Mutating a minibinder against a hypersensitive response-inducing protein

The target is a hypersensitive response-inducing protein from sordariomyceta.

Target sequence: MQFSTAIVVLASAMSASAETLFSVSDFTAACIPHSSQCSYNFKVLQPGTGETTGVTCSAQKTSDGTLPAVTDGTCTDSARTWTISKPAAGGLTLTVSQQVSAASSQSGSYTIPASDLTTSQTGASVQQSYTGPTAFDLSD

Starting binder: DPKDQELFYAAVQVFRQMERKVARAARRGADPGVLRRMRRQLRRMRAHILLMQVLFARARSEEERRRLRRMFLRKNERNIRRFERLLEEAR

Folding the sequences together gives this model.
């Protein structure tokens, strides 16, 4: 009946599959009430590399009150890029990429579940926002 | 320069990924000769990162930093490609 602790350790060891490539913090995403604009803001760093501060990434996009895809995401004073894609099953997939060689980059992803996307009404304005954890890891 | 520092962070992460892949290949019982070559490639990657740290620290101009960045990217590409070939041999 002590199965939970041992099972968790074994399950973690058995699922040691995804490698965390980036850690995201201060993640916010929202469509602005009474506006055609939606915004994404977050910080990202590569854990275990000596990086401690990370970089700030943001975008503002015109949309219809729902959080849009982003194909051209950039970060301040950084060569890292990011995208938001909209999976058919719902939610949003954030991918961050960092060039490591002349011909290759490393990318990590996290899929925000649809349950973390909330639709709110402010007067006549109906808009989507992210209401889940503000920190999460991006894996390959 | 923040972009130069990011390249070091990325190179360190690739090095750690290579370490983990060598450990997995060893646990699978991969050929000892292939494992030796993989470990040598790890040592080359580590030495390359350390050398680039020295060269960037001693760079005296923005032009020299750009040249060093191009060299770093090219050497990373060679190291990664060589390691990937060894990893395939280990399968």
């Amino acid at each position: 009946m002590q199965f939970s602790t041992a099972i968790v350790v074994l399950a973690s060891a058995m699922s040691a599959s995804a490698e965390t490539l980036f850690s995201v913090s201060d993640f916010t995403a929202a469509c602005i009430p009474h506006s055609s604009q939606c915004s994404y803001n977050f910080k990202v760093l590569q854990p275990g590399t000596g990086e401690t501060t990370g970089v700030t990434c943001s975008a503002q996009k015109t949309s219809d009150g729902t959080l849009p895809a982003v194909t051209d995401g950039t970060c301040t004073d950084s060569a890292r890029t990011w995208t938001i894609s909209k999976p058919a099953a719902g939610g949003l997939t954030l991918t961050v990429s960092q060039q490591v060689s002349a011909a290759s980059s490393q990318s990590g992803s996290y899929t925000i579940p649809a349950s973390d996307l909330t639709t709110s009404q402010t007067g006549a304005s109906v808009q989507q926002s992210y209401t889940g954890p503000t920190a999460f890891d991006l894996s390959d | 320069d923040p972009k130069d520092q990011e390249l070091f962070y990325a190179a360190v992460q690739v090095f750690r990924q290579m370490e983990r892949k060598v450990a997995r290949a060893a646990r699978r019982g991969a050929d000892p000769g292939v494992l030796r070559r993989m470990r040598r490639q790890l040592r080359r990657m580590r030495a390359h990162i350390l050398l680039m740290q020295v060269l960037f620290a001693r760079a005296r101009s923005e032009e020299e930093r750009r040249r060093l960045r191009r060299m770093f990217l090219r050497k990373n590409e060679r190291n990664i490609r060589r390691f990937e070939r060894l990893l395939e041999e280990a399968r």

Every structure and binding effect here is computed rather than measured.

1. On this prediction, p.Lys3Arg, p.Glu6Ala and p.Val12Phe would weaken binding. In the binder's first helix, Glu6 hydrogen-bonds to target Ser78 and the Ala79 backbone and forms a salt bridge with target Arg80. Alanine can do none of this, probably the main cost. Arg3 loses target Ala79, Phe12 only grazes target Thr49, and the binder shifts.

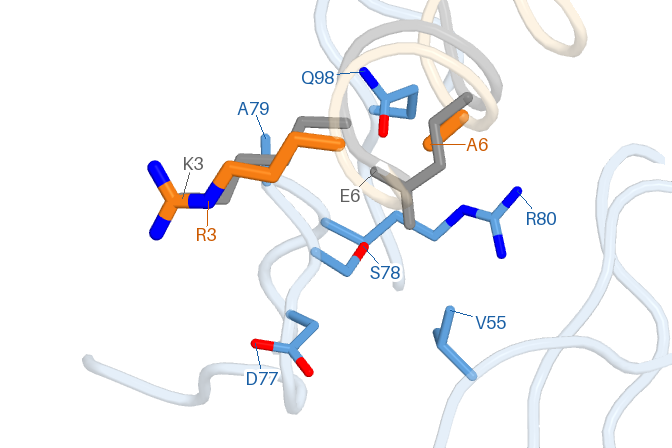
Mutations p.Glu6Ala and p.Lys3Arg near target Ser78, Ala79 and Arg80, with old side chains gray, new ones orange and target residues blue. The close-ups each come from a single predicted structure, whose polar contacts are dashed; the text counts only contacts that most of the models share.

2. The binder takes p.Lys3Asn, p.Asn76His and p.Glu77Asn, and its predicted affinity falls sharply. In the third helix, positions 76 and 77 lose their hydrogen bonds to the backbone of target Val100 and Ala103. Asn3 leaves target Ser78 and Ala79, and the pose moves, so the damage may be shared.

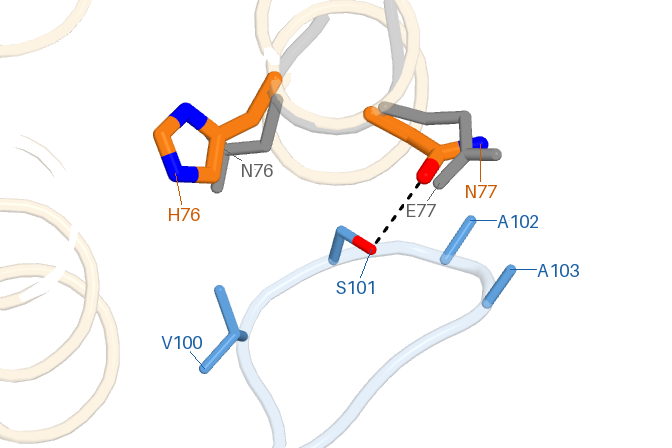
Mutations p.Glu77Asn and p.Asn76His beside target Val100 to Ala103.

3. Per the model, binding after p.Phe15Tyr, p.Glu19Val and p.Asn76Ala moves upward. Ala76 gives up the bond to target Val100 but still rests on target Ser101, while positions 15 and 19 make no steady contact. Binder Lys3 and Glu77 gain target Asp77 and Ala102, respectively, but other contacts vanish, leaving the improvement unexplained. This candidate becomes the parent sequence.

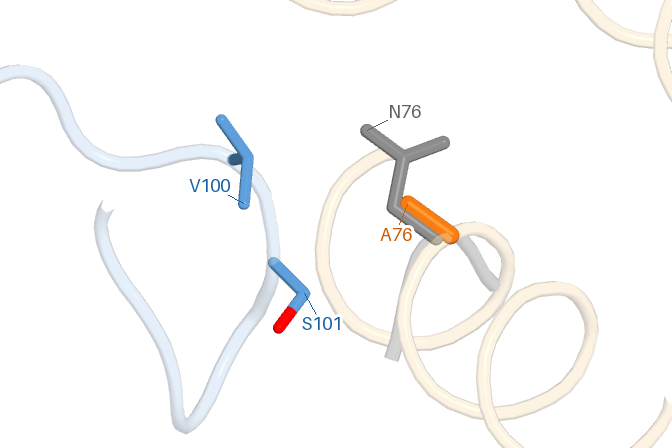
Mutation p.Asn76Ala beside target Val100 and Ser101.

4. With p.Glu6Leu, p.Leu7Phe and p.Ala76Leu, binding is expected to be much weaker. No reliable complex emerges. Leucine cannot replace Glu6's polar bonds around target Arg80, and the extra bulk at 7 and 76 may also matter.

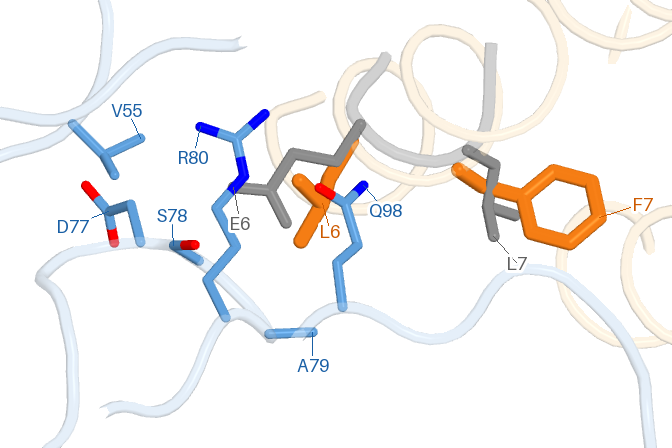
Mutations p.Glu6Leu and p.Leu7Phe on the parent's pose, near target Ser78 and Arg80.

5. Introducing p.Leu7Ser, p.Gln13Met and p.Glu77Leu lowers the computed affinity. Met13 touches more of the target but forfeits Gln13's hydrogen bonds to target Gln46 and the Leu21 backbone. Leu77 keeps glutamate's neighbors and Ser7 has no steady partner, so the cause is uncertain.

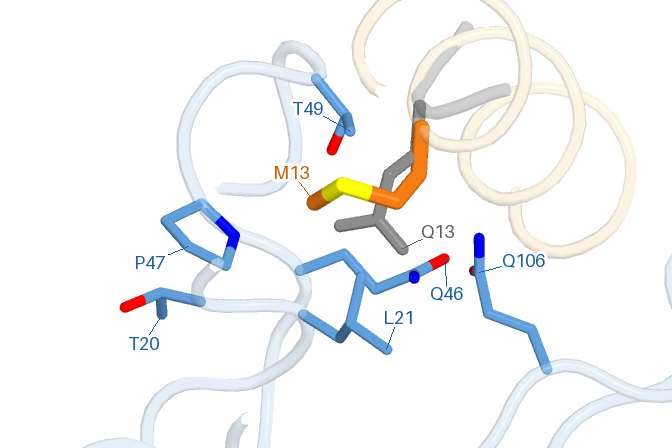
Mutation p.Gln13Met among target Leu21, Gln46, Pro47, Thr49 and Gln106.

6. After p.Tyr9Arg, p.Val12Ile and p.Leu73Asn, modelled binding drops steeply. Tyr9 lies across the target's Thr49–Gly50–Glu51 loop, and arginine misses Gly50. Asn73 keeps the backbone bond to target Ala102 but loses target Gln99, while Ile12 stays on Thr49. A ring at 9 and a greasy side chain at 73 may cover these surfaces better.

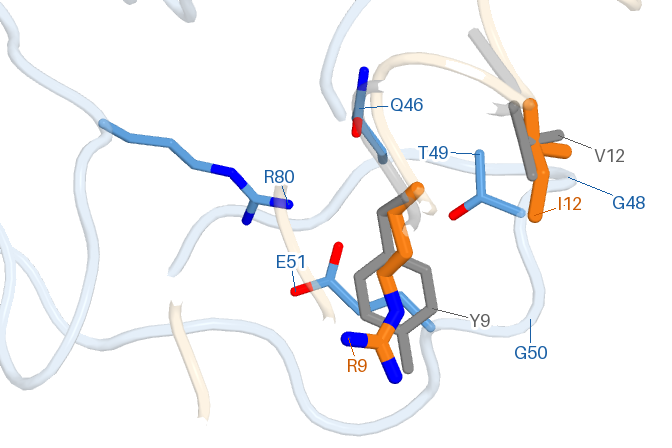
Mutations p.Tyr9Arg and p.Val12Ile against target Thr49, Gly50 and Glu51.

7. On this prediction, p.Val12Ala, p.Gln13Met and p.Arg16Lys would leave binding about the same. Ala12 still reaches target Thr49, and Lys16 bonds to the backbone of target Pro47 instead of Gly48. Met13 again lacks glutamine's hydrogen bonds, perhaps offset by a new salt bridge from binder Arg24 to target Glu19. The parent sequence stays.

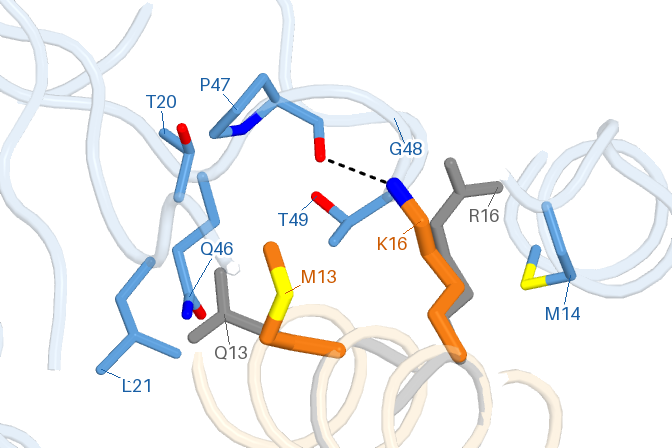
Mutations p.Gln13Met and p.Arg16Lys near target Leu21 and Gln46 to Thr49.

8. The binder receives p.Glu6Leu, p.Val12Trp and p.Arg20Tyr, and its predicted affinity plunges. The model cannot place it with confidence. The mutations remove the charges that pair Glu6 with target Arg80 and Arg20 with target Glu19, and tryptophan may crowd target Thr49.

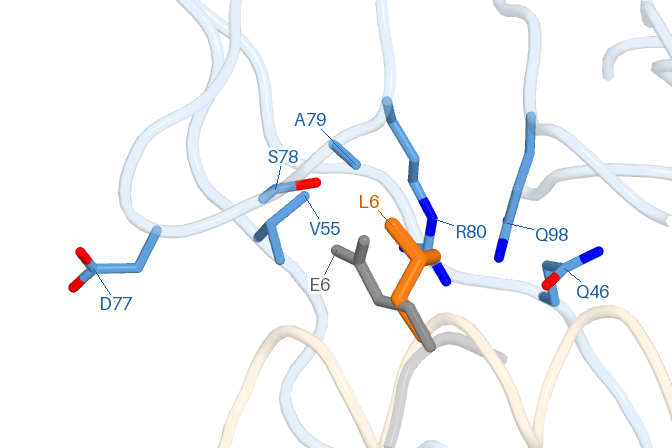
Mutation p.Glu6Leu on the parent's pose, facing target Ser78, Ala79 and Arg80.

9. Per the model, binding after p.Tyr9Asn, p.Val14Ser and p.Leu73Glu moves far downward. The docking is uncertain, but in the parent sequence these residues cover the target's Thr49 loop, Val100, and Gln99, Ser101 and Ala102, respectively. Making them all more polar plausibly sacrifices buried hydrophobic surface.

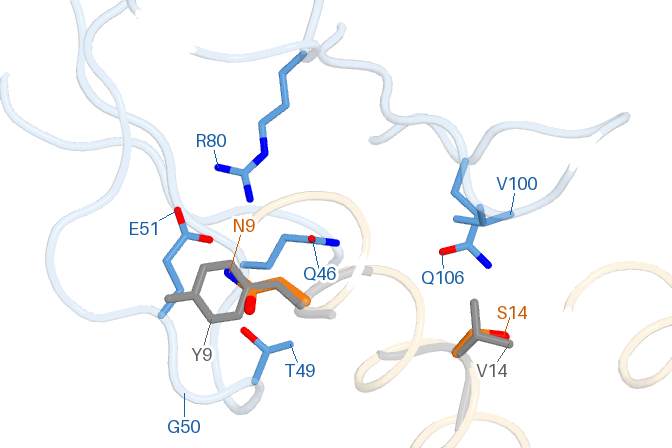
Mutations p.Tyr9Asn and p.Val14Ser on the parent's pose, near target Thr49, Glu51 and Val100.

10. Together, p.Leu7Tyr, p.Tyr9Asn and p.Arg16Asn are predicted to weaken binding greatly. Tyr7 picks up target Gln99, but Asn9 retains only Thr49 of the target loop. Asn16 touches target Ala13 and loses the bond to the target's Gly48 backbone. Both asparagines look too short to replace the old contacts.

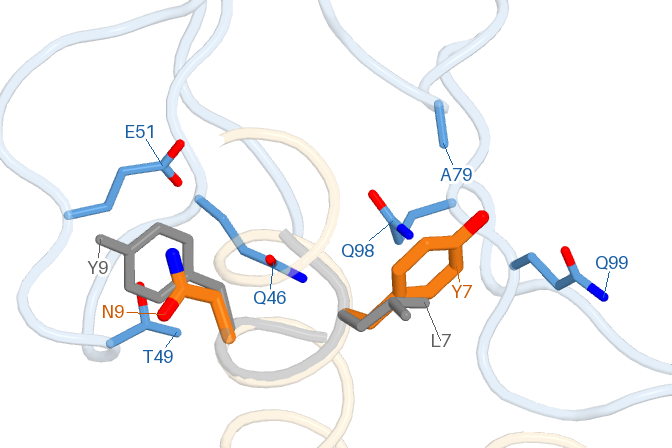
Mutations p.Tyr9Asn and p.Leu7Tyr near target Thr49, Glu51 and Gln99.

11. With p.Lys3Leu, p.Arg16Gln and p.Glu77Asp, the computed affinity holds roughly steady. Gln16 keeps the bond to target Gly48 and adds target Ala13, suggesting that a donor with enough reach can replace arginine's charge. Leu3 trades target Asp77 for Ala79, and Asp77 of the binder leaves target Ala102 and Ala103 but hydrogen-bonds to Ser101. None is carried forward.

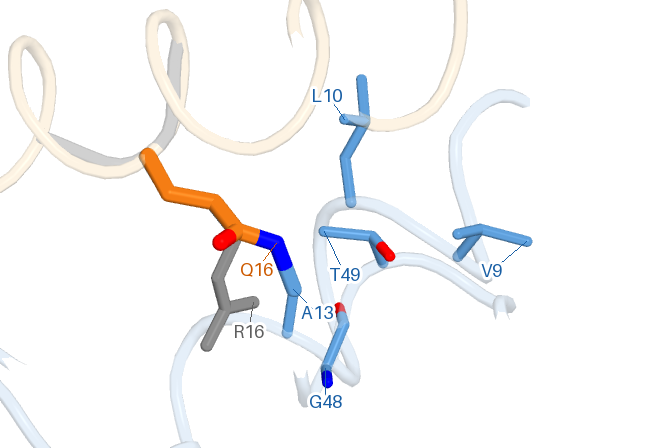
Mutation p.Arg16Gln near target Ala13 and Gly48.

12. Following p.Val12Phe, p.Leu73Met and p.Glu77Arg, modelled binding declines steeply. There is no trustworthy arrangement to inspect. Phenylalanine may be too large beside target Thr49, and the longer residues at 73 and 77 may fit the target's Ser101–Ala103 turn poorly.

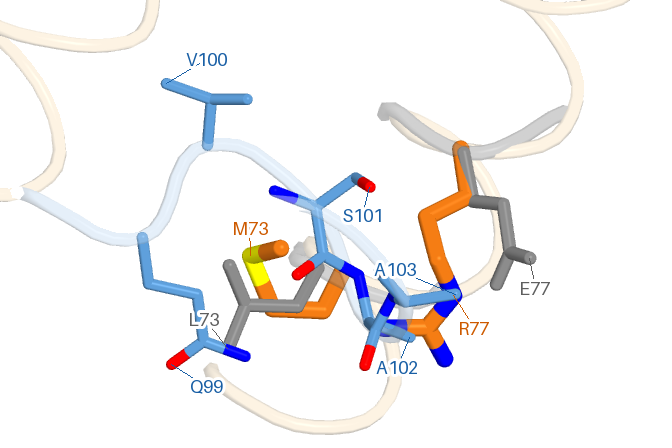
Mutations p.Leu73Met and p.Glu77Arg on the parent's pose, along target Gln99 to Ala103.

13. On this prediction, p.Glu6Ala, p.Leu7Ile and p.Ala10Val would make binding much weaker. The binder finds no convincing position. Glu6's polar network is removed again, and Ala10, which sits against target Gln98 with its backbone bonded to target Gln46, may have little room to grow.

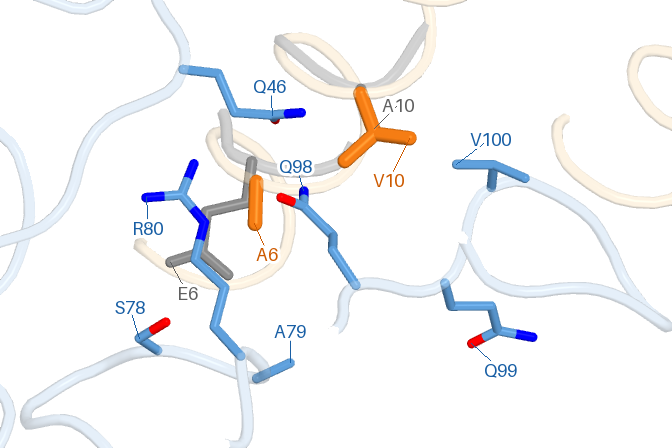
Mutations p.Glu6Ala and p.Ala10Val on the parent's pose, near target Gln46, Arg80 and Gln98.

14. The binder acquires p.Glu6Thr, p.Tyr9Ile and p.Gln13Tyr, and its expected affinity falls a long way. Thr6 keeps the bond to target Ser78 but cannot form the Arg80 salt bridge. Ile9 misses target Gly50, and Tyr13 replaces hydrogen bonds with bulk against target Leu21 and Gln46. Any of these could contribute.

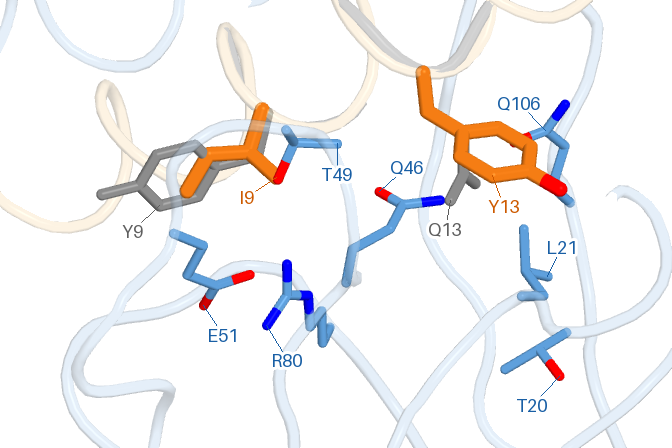
Mutations p.Gln13Tyr and p.Tyr9Ile near target Leu21, Gln46, Thr49 and Glu51.

15. Per the model, binding after p.Glu6Lys, p.Gln17Glu and p.Ile80Tyr moves sharply downward. The binder docks differently, with Lys6 at target Ser17, possibly because target Arg80 repels the reversed charge. Glu17 loses the hydrogen bond to target Gln106, and Tyr80 finds no steady partner.

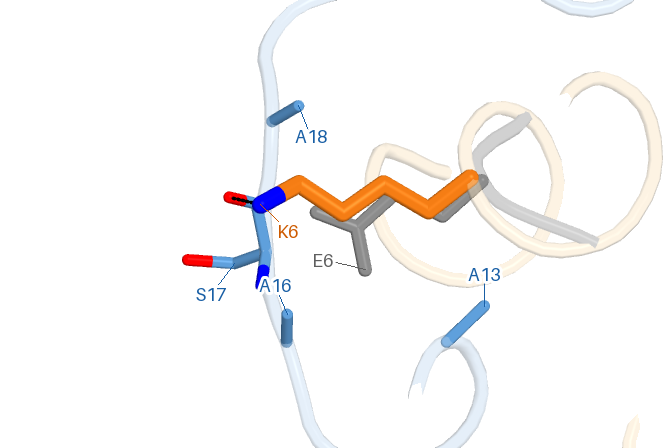
Mutation p.Glu6Lys beside target Ser17, with the parent overlaid on the new pose.

16. Combining p.Glu6Lys, p.Ala10Ser and p.Glu77Asp is predicted to weaken binding severely. No dependable pose results. Since p.Glu77Asp is tolerated in candidate 11, suspicion falls on the positive charge introduced opposite target Arg80, with Ser10 a possible contributor.

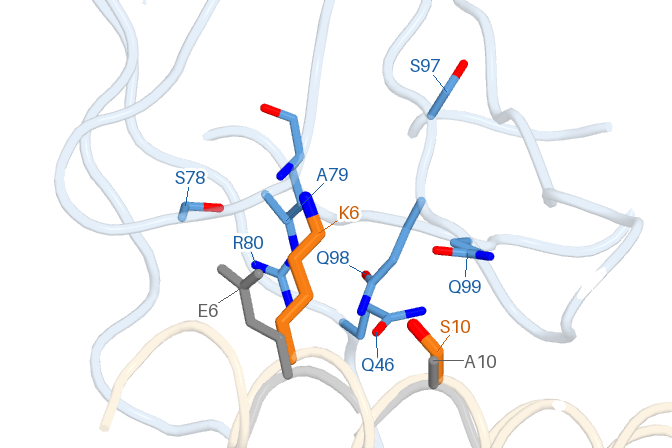
Mutations p.Glu6Lys and p.Ala10Ser on the parent's pose, near target Gln46, Arg80 and Gln98.

17. With p.Val12Ile, p.Gln13Ser and p.Arg16Gln, the computed affinity rises. Ile12 extends from target Thr49 to Val9 and Leu10 in a target helix, where Gln16 touches Ala13 while keeping the Gly48 bond. Ser13 hydrogen-bonds to target Gln46 and Gln106, and binder Gln17 takes over contact with target Leu21. Ile12 and Gln16 each appear earlier without a gain, so serine or the combination may be responsible. This becomes the parent sequence.

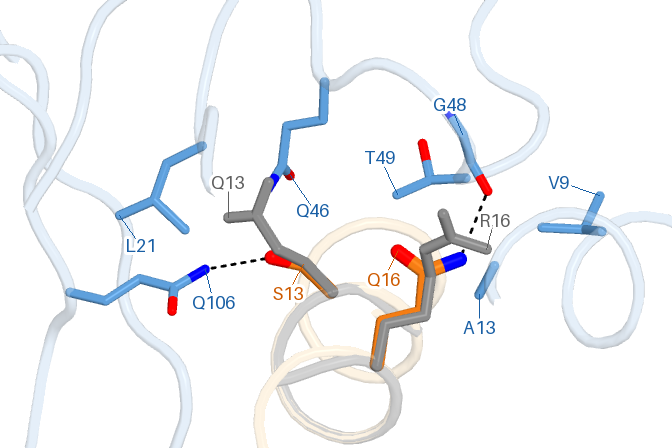
Mutations p.Gln13Ser and p.Arg16Gln near target Ala13, Gln46, Gly48 and Gln106.

18. After p.Ser13Arg, p.Arg39Ser and p.Ile80Val, modelled binding goes down. Arg13 reaches target Thr20 and Leu21 but abandons the bonds to target Gln46 and Gln106, and Val80 loses target Val100. Position 39, in the second helix, has no steady contact either way, so the other mutations are likelier causes.

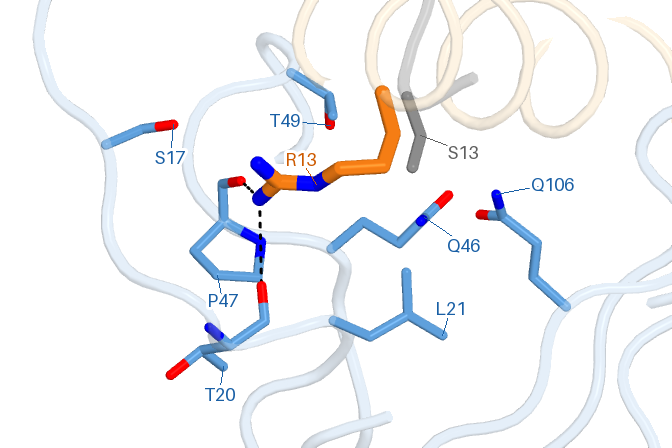
Mutation p.Ser13Arg among target Thr20, Leu21, Gln46 and Gln106.

Candidate 17 is the best predicted design, carrying p.Val12Ile, p.Gln13Ser, p.Phe15Tyr, p.Arg16Gln, p.Glu19Val and p.Asn76Ala, and its interface is modelled with confidence.

Final binder: DPKDQELFYAAISVYQQMVRKVARAARRGADPGVLRRMRRQLRRMRAHILLMQVLFARARSEEERRRLRRMFLRKAERNIRRFERLLEEAR

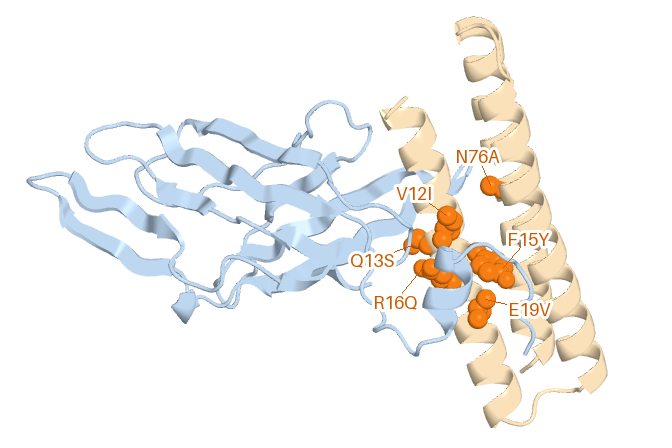
The final complex, target pale blue and binder pale orange, with side chains that differ from the start as orange spheres.

No mutation is tested alone, so these preferences are inferences. The predictions favor glutamate at binder position 6 for target Ser78, Ala79 and Arg80, tyrosine at 9 across the target's Thr49 loop, and leucine at 73 against target Gln99, Ser101 and Ala102. Every candidate replacing one of these fares worse.

Along the first helix, they favor alanine at 10 against target Gln98, a modest aliphatic residue at 12, and a small polar one at 13 between target Gln46 and Gln106. Position 16 suits a donor that reaches the target backbone near Gly48, and 17 a glutamine for target Gln106. Binder Val14 and Ile80 give hydrophobic cover to target Val100, while binder Ala76 and an acidic residue at 77 sit on target Ser101. Binder Ile12, Tyr15, Arg46 and Leu50 also cover the target's Ile7–Leu10 stretch. The predictions disfavor losing or reversing the charge at 6, aromatic bulk at 12 or 13, and anything larger than alanine at 10 or 76.